# Tuning a nanobody against a PTS system fructose IIA component

The target is the PTS system fructose IIA component from Erysipelotrichales.

Target sequence: MIGLVVATHGSLAEAFVDSGRLIVGNIGNVAQLGLFHGDSIEQFEIKIRRAIEQTDEGDGVIVLTDLLGGSPCNVSARAIGSLYKDRKLECFYGINLPIFLEAVTSRSFMDFDQLKEHMEKIFQDTYGVLSSKIRYSACEE

Starting nanobody, numbered sequentially: DVQLQASGGGSVQAGGSLRLSCVASQNLDFFLSLGWYRQVPGSQRERVALIYGKNTDYAGSVEGRFTISRDNAKNSIYLQMNNLKPEDSAVYYCRALSDGEYWGQGTQVTVSS

This is the structural model for those sequences.
């Protein structure tokens, strides 16, 4: 099973996993890591590297992170760069709950390259403006 | 709570065709992804076809023979199965992902030599 490492500012990683369990039930082979005020960036990198190693069952690992250019993303890039030769690794930034759920549920039916391509393609369908889907005055449908 | 009802299975000779249907209890636009999976007794479920946004995706073993489609007005997805082979014999399940992972009850497809 493809490993997932959620690495974010603060409690966001924990919240993704908690919401995921609420919606789809048990979630295995997922690591959650939050960077809090006062944390060592160097120690956070070590945690991400260990999480990649611990979640890699031989099928690859996808890192899910929040802000592009934020410390969780930058440290994930460094960790991937140091482990890439021996592993299938990729990082998605700017994640949301739909892309997290899609990754968690689809990895049972896809290999690493298939899941990576699927996530790239479906990402644009995970956000939008609600008025493009429905009218707020539903009585006049 | 989402309900999915799969239908259209049956027995056909090799080279034949079947069309599977899955009716959802809500508008298809509220699902992130929709698809068909199949299972042979004693094996894991396997992906057959997915539809999400404007994209489709197929297992290599069915590409060129199977076509997934949707009809939003009927809250339905379909699997057109052409040039059926004995290897295609399985229970076929539809799946939808939204505020939960939802599965249809399955429909049996049997392809004889």
């Amino acid at each position: 099973m493809i490993g997932l490492v959620v690495a974010t500012h603060g409690s966001l990683a924990e919240a993704f996993v908690d919401s995921g369990r609420l919606i789809v039930g048990n979630i295995g082979n997922v690591a959650q890591l939050g960077l809090f005020h006062g944390d060592s960036i160097e120690q956070f990198e070590i945690k991400i590297r260990r999480a990649i190693e611990q979640t890699d069952e031989g099928d690859g690992v996808i890192v899910l992170t929040d802000l592009l250019g934020g410390s969780p993303c930058n440290v994930s890039a460094r960790a991937i760069g140091s482990l890439y030769k021996d592993r299938k690794l990729e990082c998605f930034y700017g994640i949301n709950l739909p892309i997290f759920l899609e990754a968690v549920t689809s990895r049972s039916f896809m290999d690493f390259d298939q899941l990576k391509e699927h996530m790239e393609k479906i990402f644009q369908d995970t956000y939008g403006v609600l008025s493009s889907k429905i009218r707020y005055s539903a009585c006049e449908e | 709570d989402v309900q999915l009802q799969a239908s259209g299975g049956g027995s056909v000779q090799a080279g034949g065709s079947l069309r599977l249907s899955c009716v959802a209890s809500q508008n298809l636009d509220f699902f992130l992804s929709l698809g068909w999976y199949r299972q042979v007794p004693g094996s894991q479920r396997e992906r057959v076809a997915l539809i999400y946004g404007k994209n489709t995706d197929y297992a290599g073993s069915v590409e060129g023979r199977f076509t997934i489609s949707r009809d939003n007005a009927k809250n339905s997805i379909y699997l057109q199965m052409n040039n059926l082979k004995p290897e295609d014999s399985a229970v076929y399940y539809c799946r939808a992902l939204s505020d939960g992972e939802y599965w249809g009850q399955g429909t049996q497809v049997t392809v004889s030599s």

All structures and effects on binding here are computed predictions, not measurements.

## 1. What happens with F30L, Y52T, N55S and E101K, spread over all three CDRs?

The mutant ranks far lower than the starting design and cannot be placed reliably on the target. Originally, F30 rests on target I134, Y52 on H118, K121 and I122, and E101 on T105, while N55 grazes K121. Shrinking two aromatics may remove needed surface, but no mutation is tested alone.

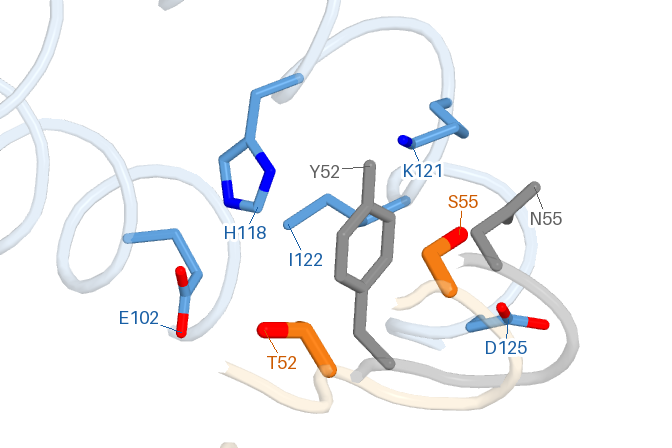
Y52T and N55S near target H118, K121 and I122, with old side chains gray, new ones orange and target residues blue. These views use one predicted model apiece and draw its polar contacts as dashes; the discussion ignores those that don't recur across predictions.

## 2. Does S33T, one extra methyl group in CDR1, matter?

It is predicted to be advantageous and becomes the running best. Threonine keeps serine's hydrogen bond to target E102, adds a backbone bond to it, and both packs against and hydrogen-bonds to H118. The methyl probably fills space while preserving the hydroxyl's role.

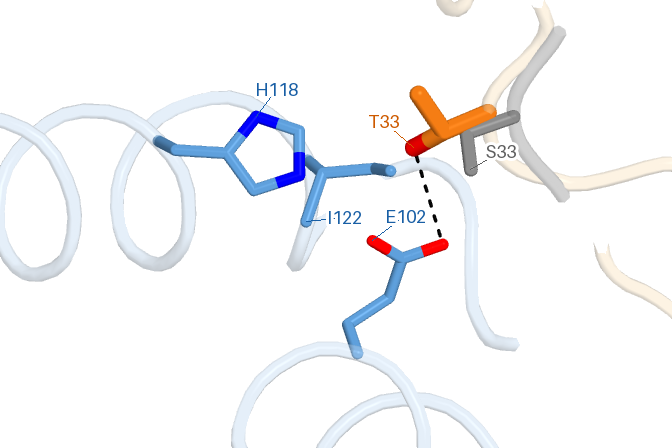
S33T beside target E102 and H118.

## 3. How do two leucines fare, G53L in CDR2 and E101L in CDR3?

This mutant underperforms badly in silico. Like the residues they replace, both leucines only skim the target, L53 near D125 and K133, and L101 near I23 and V24. Binder L32 loses target E102 and T126, and Y52 loses K121, so established packing seems to be traded for little.

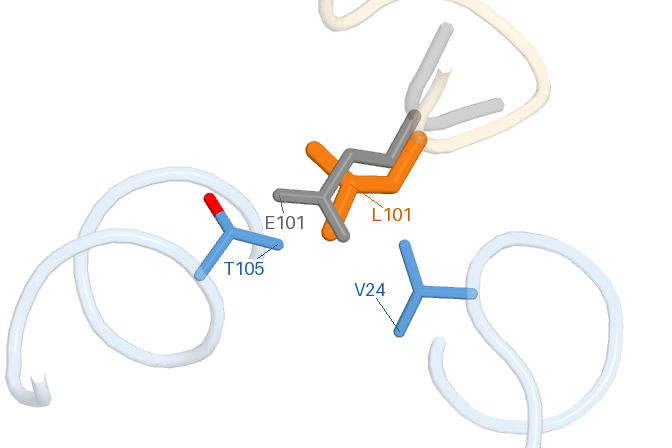
E101L near target V24 and T105.

## 4. What about L32R in CDR1 with G53H in CDR2?

The pair is predicted to be severely damaging, leaving no dependable pose. L32 normally nestles among target P98, E102, I122, D125 and T126, while G53 grazes D125. Arginine may fit that partly hydrophobic site poorly despite the nearby acids, though the histidine could also be responsible.

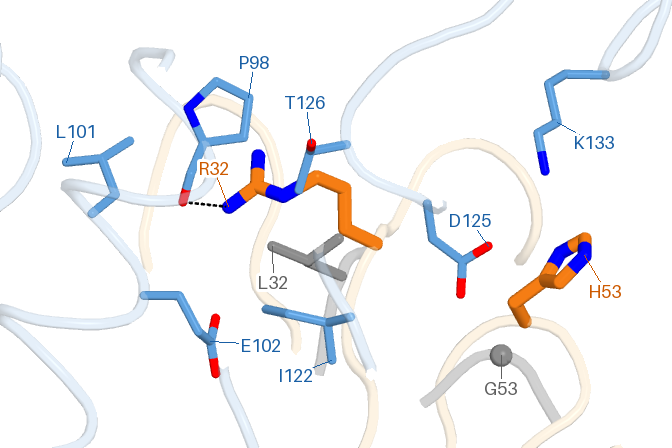
L32R and G53H near target P98, E102, I122 and D125.

## 5. Where do the CDR mutations L32M, L50Y, N55G and L97M lead?

They give what is expected to be a much weaker binder. Y50 packs on target M110 and H118 and hydrogen-bonds to the latter, while M97 swaps E102 for T105. However, M32 retains only P98, G55 loses K121, and binder T33 loses a hydrogen bond to E102. These losses apparently outweigh the gains.

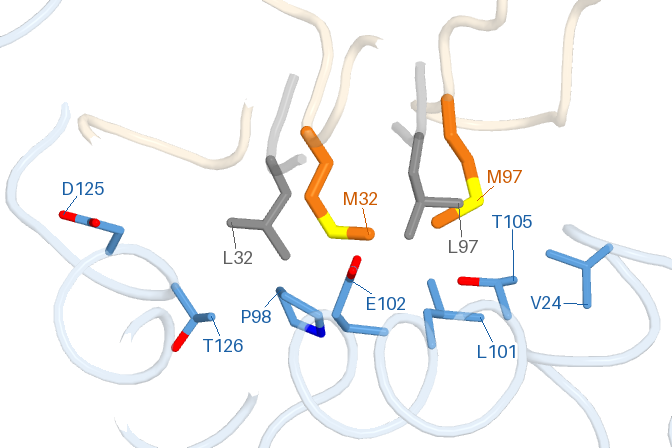
L32M and L97M near target P98, L101, E102 and T105.

## 6. What does Y52F, removing a CDR2 hydroxyl, do?

It is predicted to be tolerated, ranking about level, and the running best stays. Phenylalanine covers target H118, K121 and I122 just as tyrosine does, suggesting that the ring provides the fit.

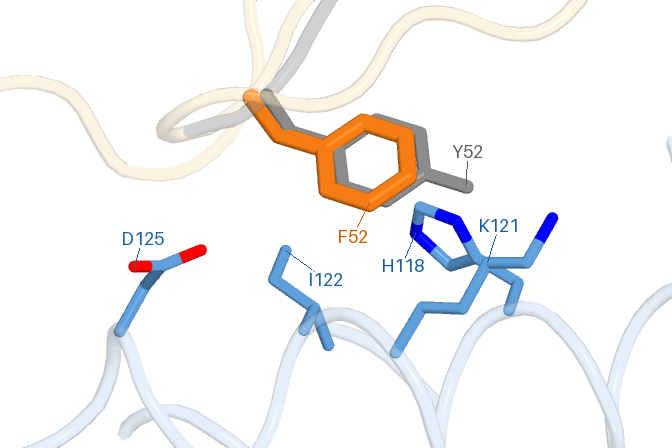
Y52F against target H118, K121 and I122.

## 7. How does Y52F fare with L32T and T33Y in CDR1 and D57Y in CDR2?

The mutant ranks far lower, with no trustworthy placement. It shortens L32, replaces the small hydroxyl residue bonded to target E102, and removes D57's salt bridge to K121. Since Y52F alone is tolerated, suspicion falls on its companions.

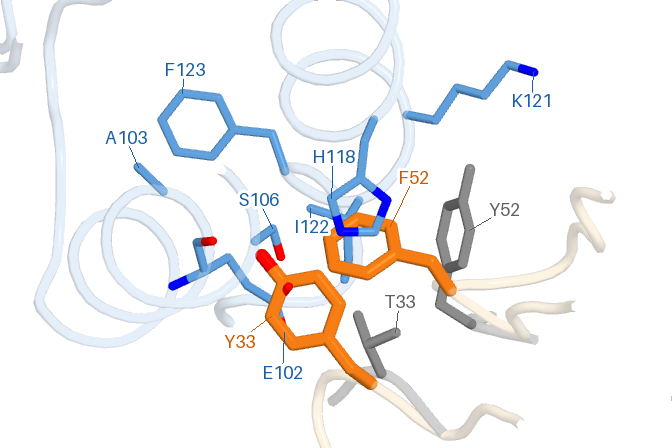
Y52F and T33Y near target E102, H118 and I122, with the mutant laid onto the earlier design's pose.

## 8. And Y52F with L34M in CDR1 and N55H and D57N in CDR2?

This combination outperforms the running best in silico, and all four mutations carry forward. F52 shifts onto target I122, D125 and T126. Where N55 only packed on K121, H55 also bonds to its backbone and to D125, and touches I122. N57 gives up the K121 salt bridge, and position 34 still makes no lasting contact. Histidine's ring, able to both pack and hydrogen-bond, may help, but its contribution is not isolated.

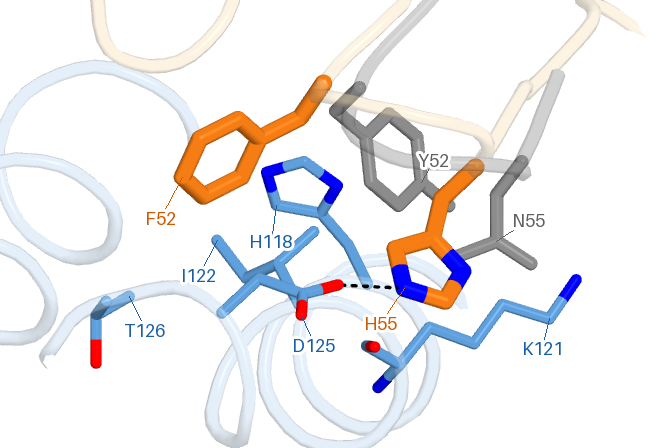
Y52F and N55H beside target K121, I122, D125 and T126.

## 9. What do G53L and E101L do in this background?

The pair is predicted to be advantageous and joins the running best. Previously making little or no contact, position 53 now packs on target D125 and position 101 on V24 and T105. Binder R95 also packs on T105 and bonds to its backbone. The contrast with mutant 3 suggests that the remodelled CDR2 lets the leucines reach the surface.

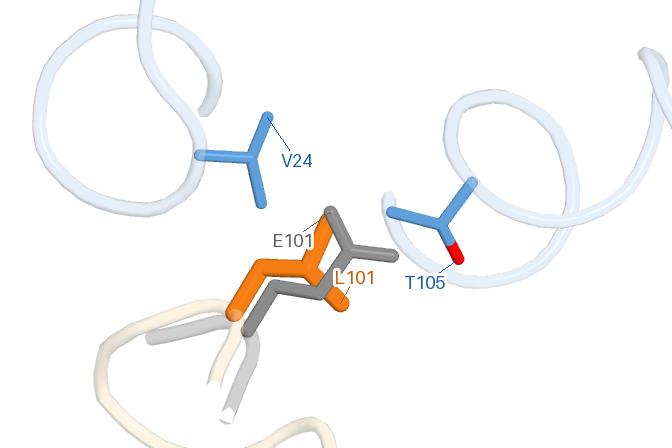
E101L beside target V24 and T105.

## 10. How does T33Y in CDR1 combine with F52R in CDR2?

A much weaker binder is expected, and its pose is unresolved. The mutations replace both the threonine bonded to target E102 and the ring lying on I122, D125 and T126. Crowding at 33 or lost aromatic packing at 52 could explain it.

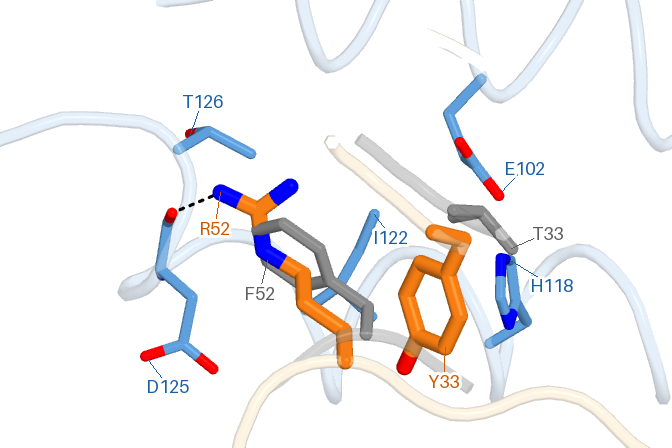
F52R and T33Y near target E102, I122 and D125.

## 11. What does a positive charge in CDR3, L97R, bring?

The mutant ranks far lower. Arginine keeps leucine's packing on target L101 and T105 and adds a salt bridge to E102 and a hydrogen bond to T105, while binder R95 loses its T105 packing. The contacts hardly explain so large a drop; partly burying a charge may cost more than the bonds return.

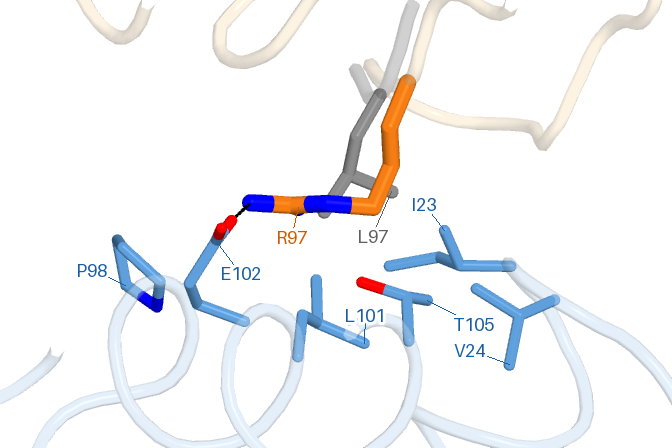
L97R beside target L101, E102 and T105.

## 12. What about L50I and F52W in CDR2 with L97I and G100D in CDR3?

Together they are predicted to be highly damaging, and no convincing complex forms. F52 and L97, which pack around target I122 and L101 respectively, change shape, while L50 and G100 have only glancing contacts to lose. Shape may matter as much as hydrophobicity, but the culprit is unknown.

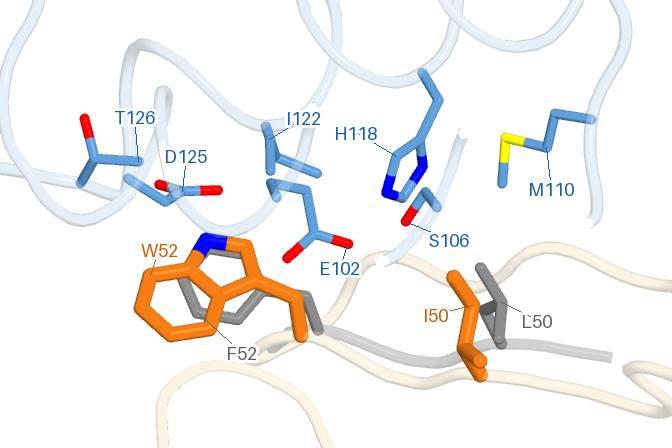
F52W and L50I near target M110, H118 and I122.

## 13. Does returning to serine in CDR1, T33S, change anything?

The reversion underperforms in silico. The hydrogen bond to target E102 survives, but binder R47 loses its bond to Q114, and F52 and R95 lose packing on D125 and T105. As in mutant 2, the methyl seems to help seat the nanobody.

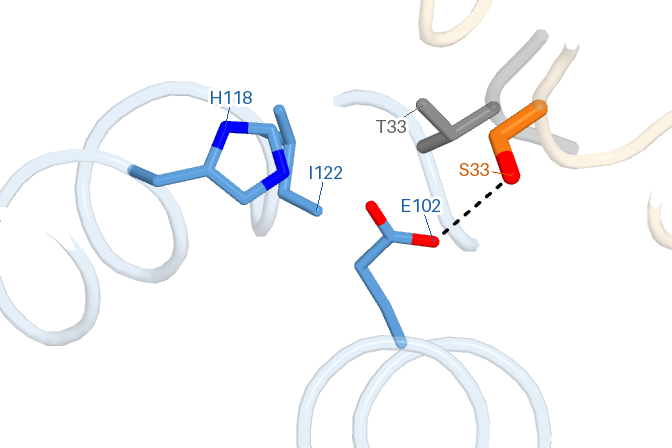
T33S beside target E102 and H118.

## 14. How do T33L, L53I, S98T and G100Q, across the CDRs, fare?

The mutant ranks far lower and has no reliable pose. Leucine cannot supply T33's side-chain bond to target E102, a plausible cause. Yet L53I also alters the residue on D125, and the other two mutations enlarge residues grazing I23.

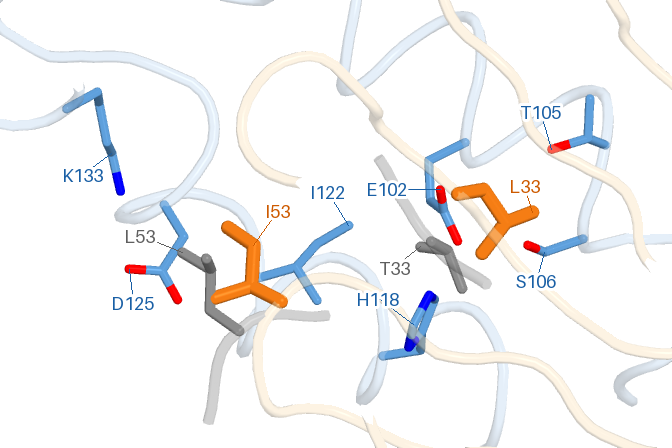
T33L and L53I near target E102, H118 and D125.

## 15. What follows from F31I and T33S in CDR1 with F52Y and T56I in CDR2?

This is expected to be a weaker binder. S33 still bonds to target E102, Y52 trades D125 for E102, and binder L32 loses P98. Neither isoleucine makes steady contact. T33S is unfavorable alone and may account for the decline.

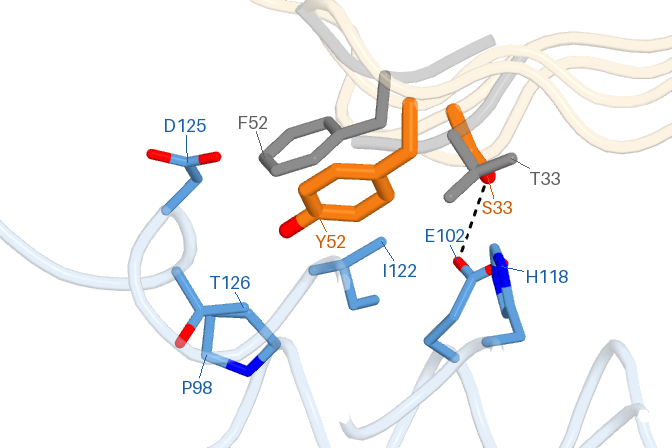
F52Y and T33S near target E102, I122 and T126.

## 16. What does an aromatic ring in CDR3, G100Y, do?

It is predicted to be damaging. Tyrosine packs on target I23, which glycine only brushes, and binder L101 gains a backbone bond there. But binder L97 and L101 both lose target T105, suggesting that the loop is drawn off a more useful contact.

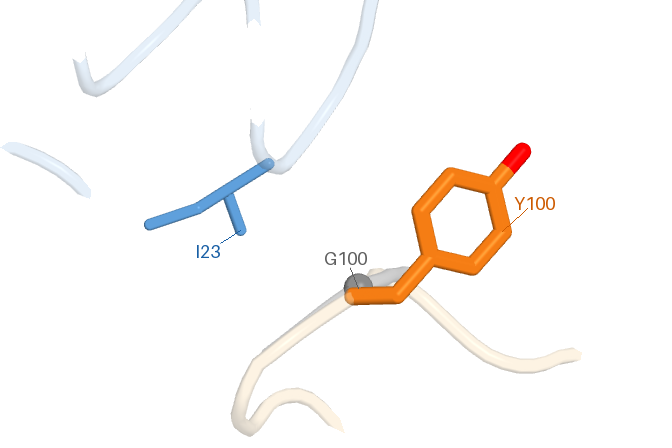
G100Y beside target I23.

## 17. What happens with L53R in CDR2?

The mutation is predicted to be tolerated, ranking about level without displacing the running best. Arginine gives up leucine's packing on target D125 and sits near the like-charged K133. New contacts from binder T33 and L97 to E102, and from H55 to K121, may compensate.

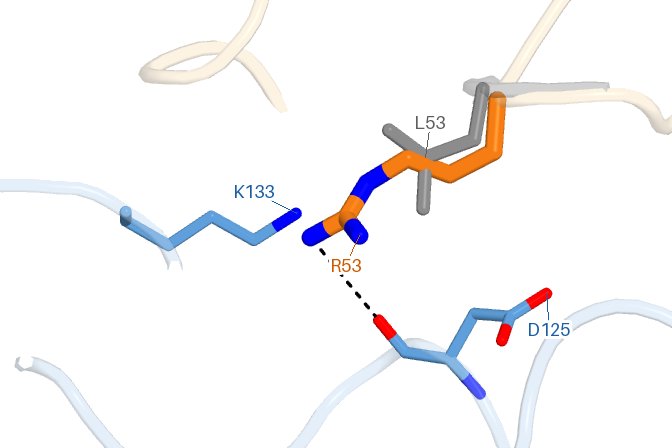
L53R near target D125 and K133.

## What the predictions favor

The overall best is mutant 9, carrying S33T, L34M, Y52F, G53L, N55H, D57N and E101L. It ranks far higher than the start and has a confidently modelled interface.

Final sequence: DVQLQASGGGSVQAGGSLRLSCVASQNLDFFLTMGWYRQVPGSQRERVALIFLKHTNYAGSVEGRFTISRDNAKNSIYLQMNNLKPEDSAVYYCRALSDGLYWGQGTQVTVSS

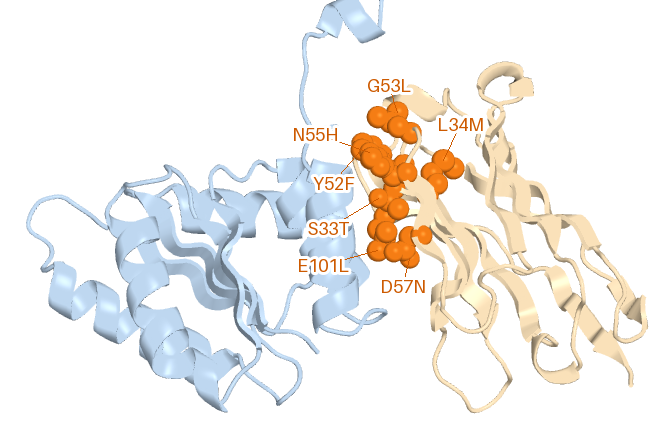
The final complex, with the target pale blue, the binder pale orange and side chains that differ from the start as orange spheres.

The predictions favor a small hydroxyl residue at binder position 33, preferably threonine, facing target E102. Around target I122, D125 and T126, they favor phenylalanine or tyrosine at 52, with histidine at 55 in the best combination and some latitude at 53. Binder leucines cover the hydrophobic patches: 32 on target P98, 97 on L101 and T105, and, given the remodelled CDR2, 101 on V24 and T105. Binder R95 holds target T105, while framework Y37 and R47 engage the region around F109.

The mutations to avoid most clearly are arginine at 97 and tyrosine at 100, whose new contacts come with lost packing on target T105. Replacing L32 or enlarging T33 also looks risky, though those changes are seen only in combinations.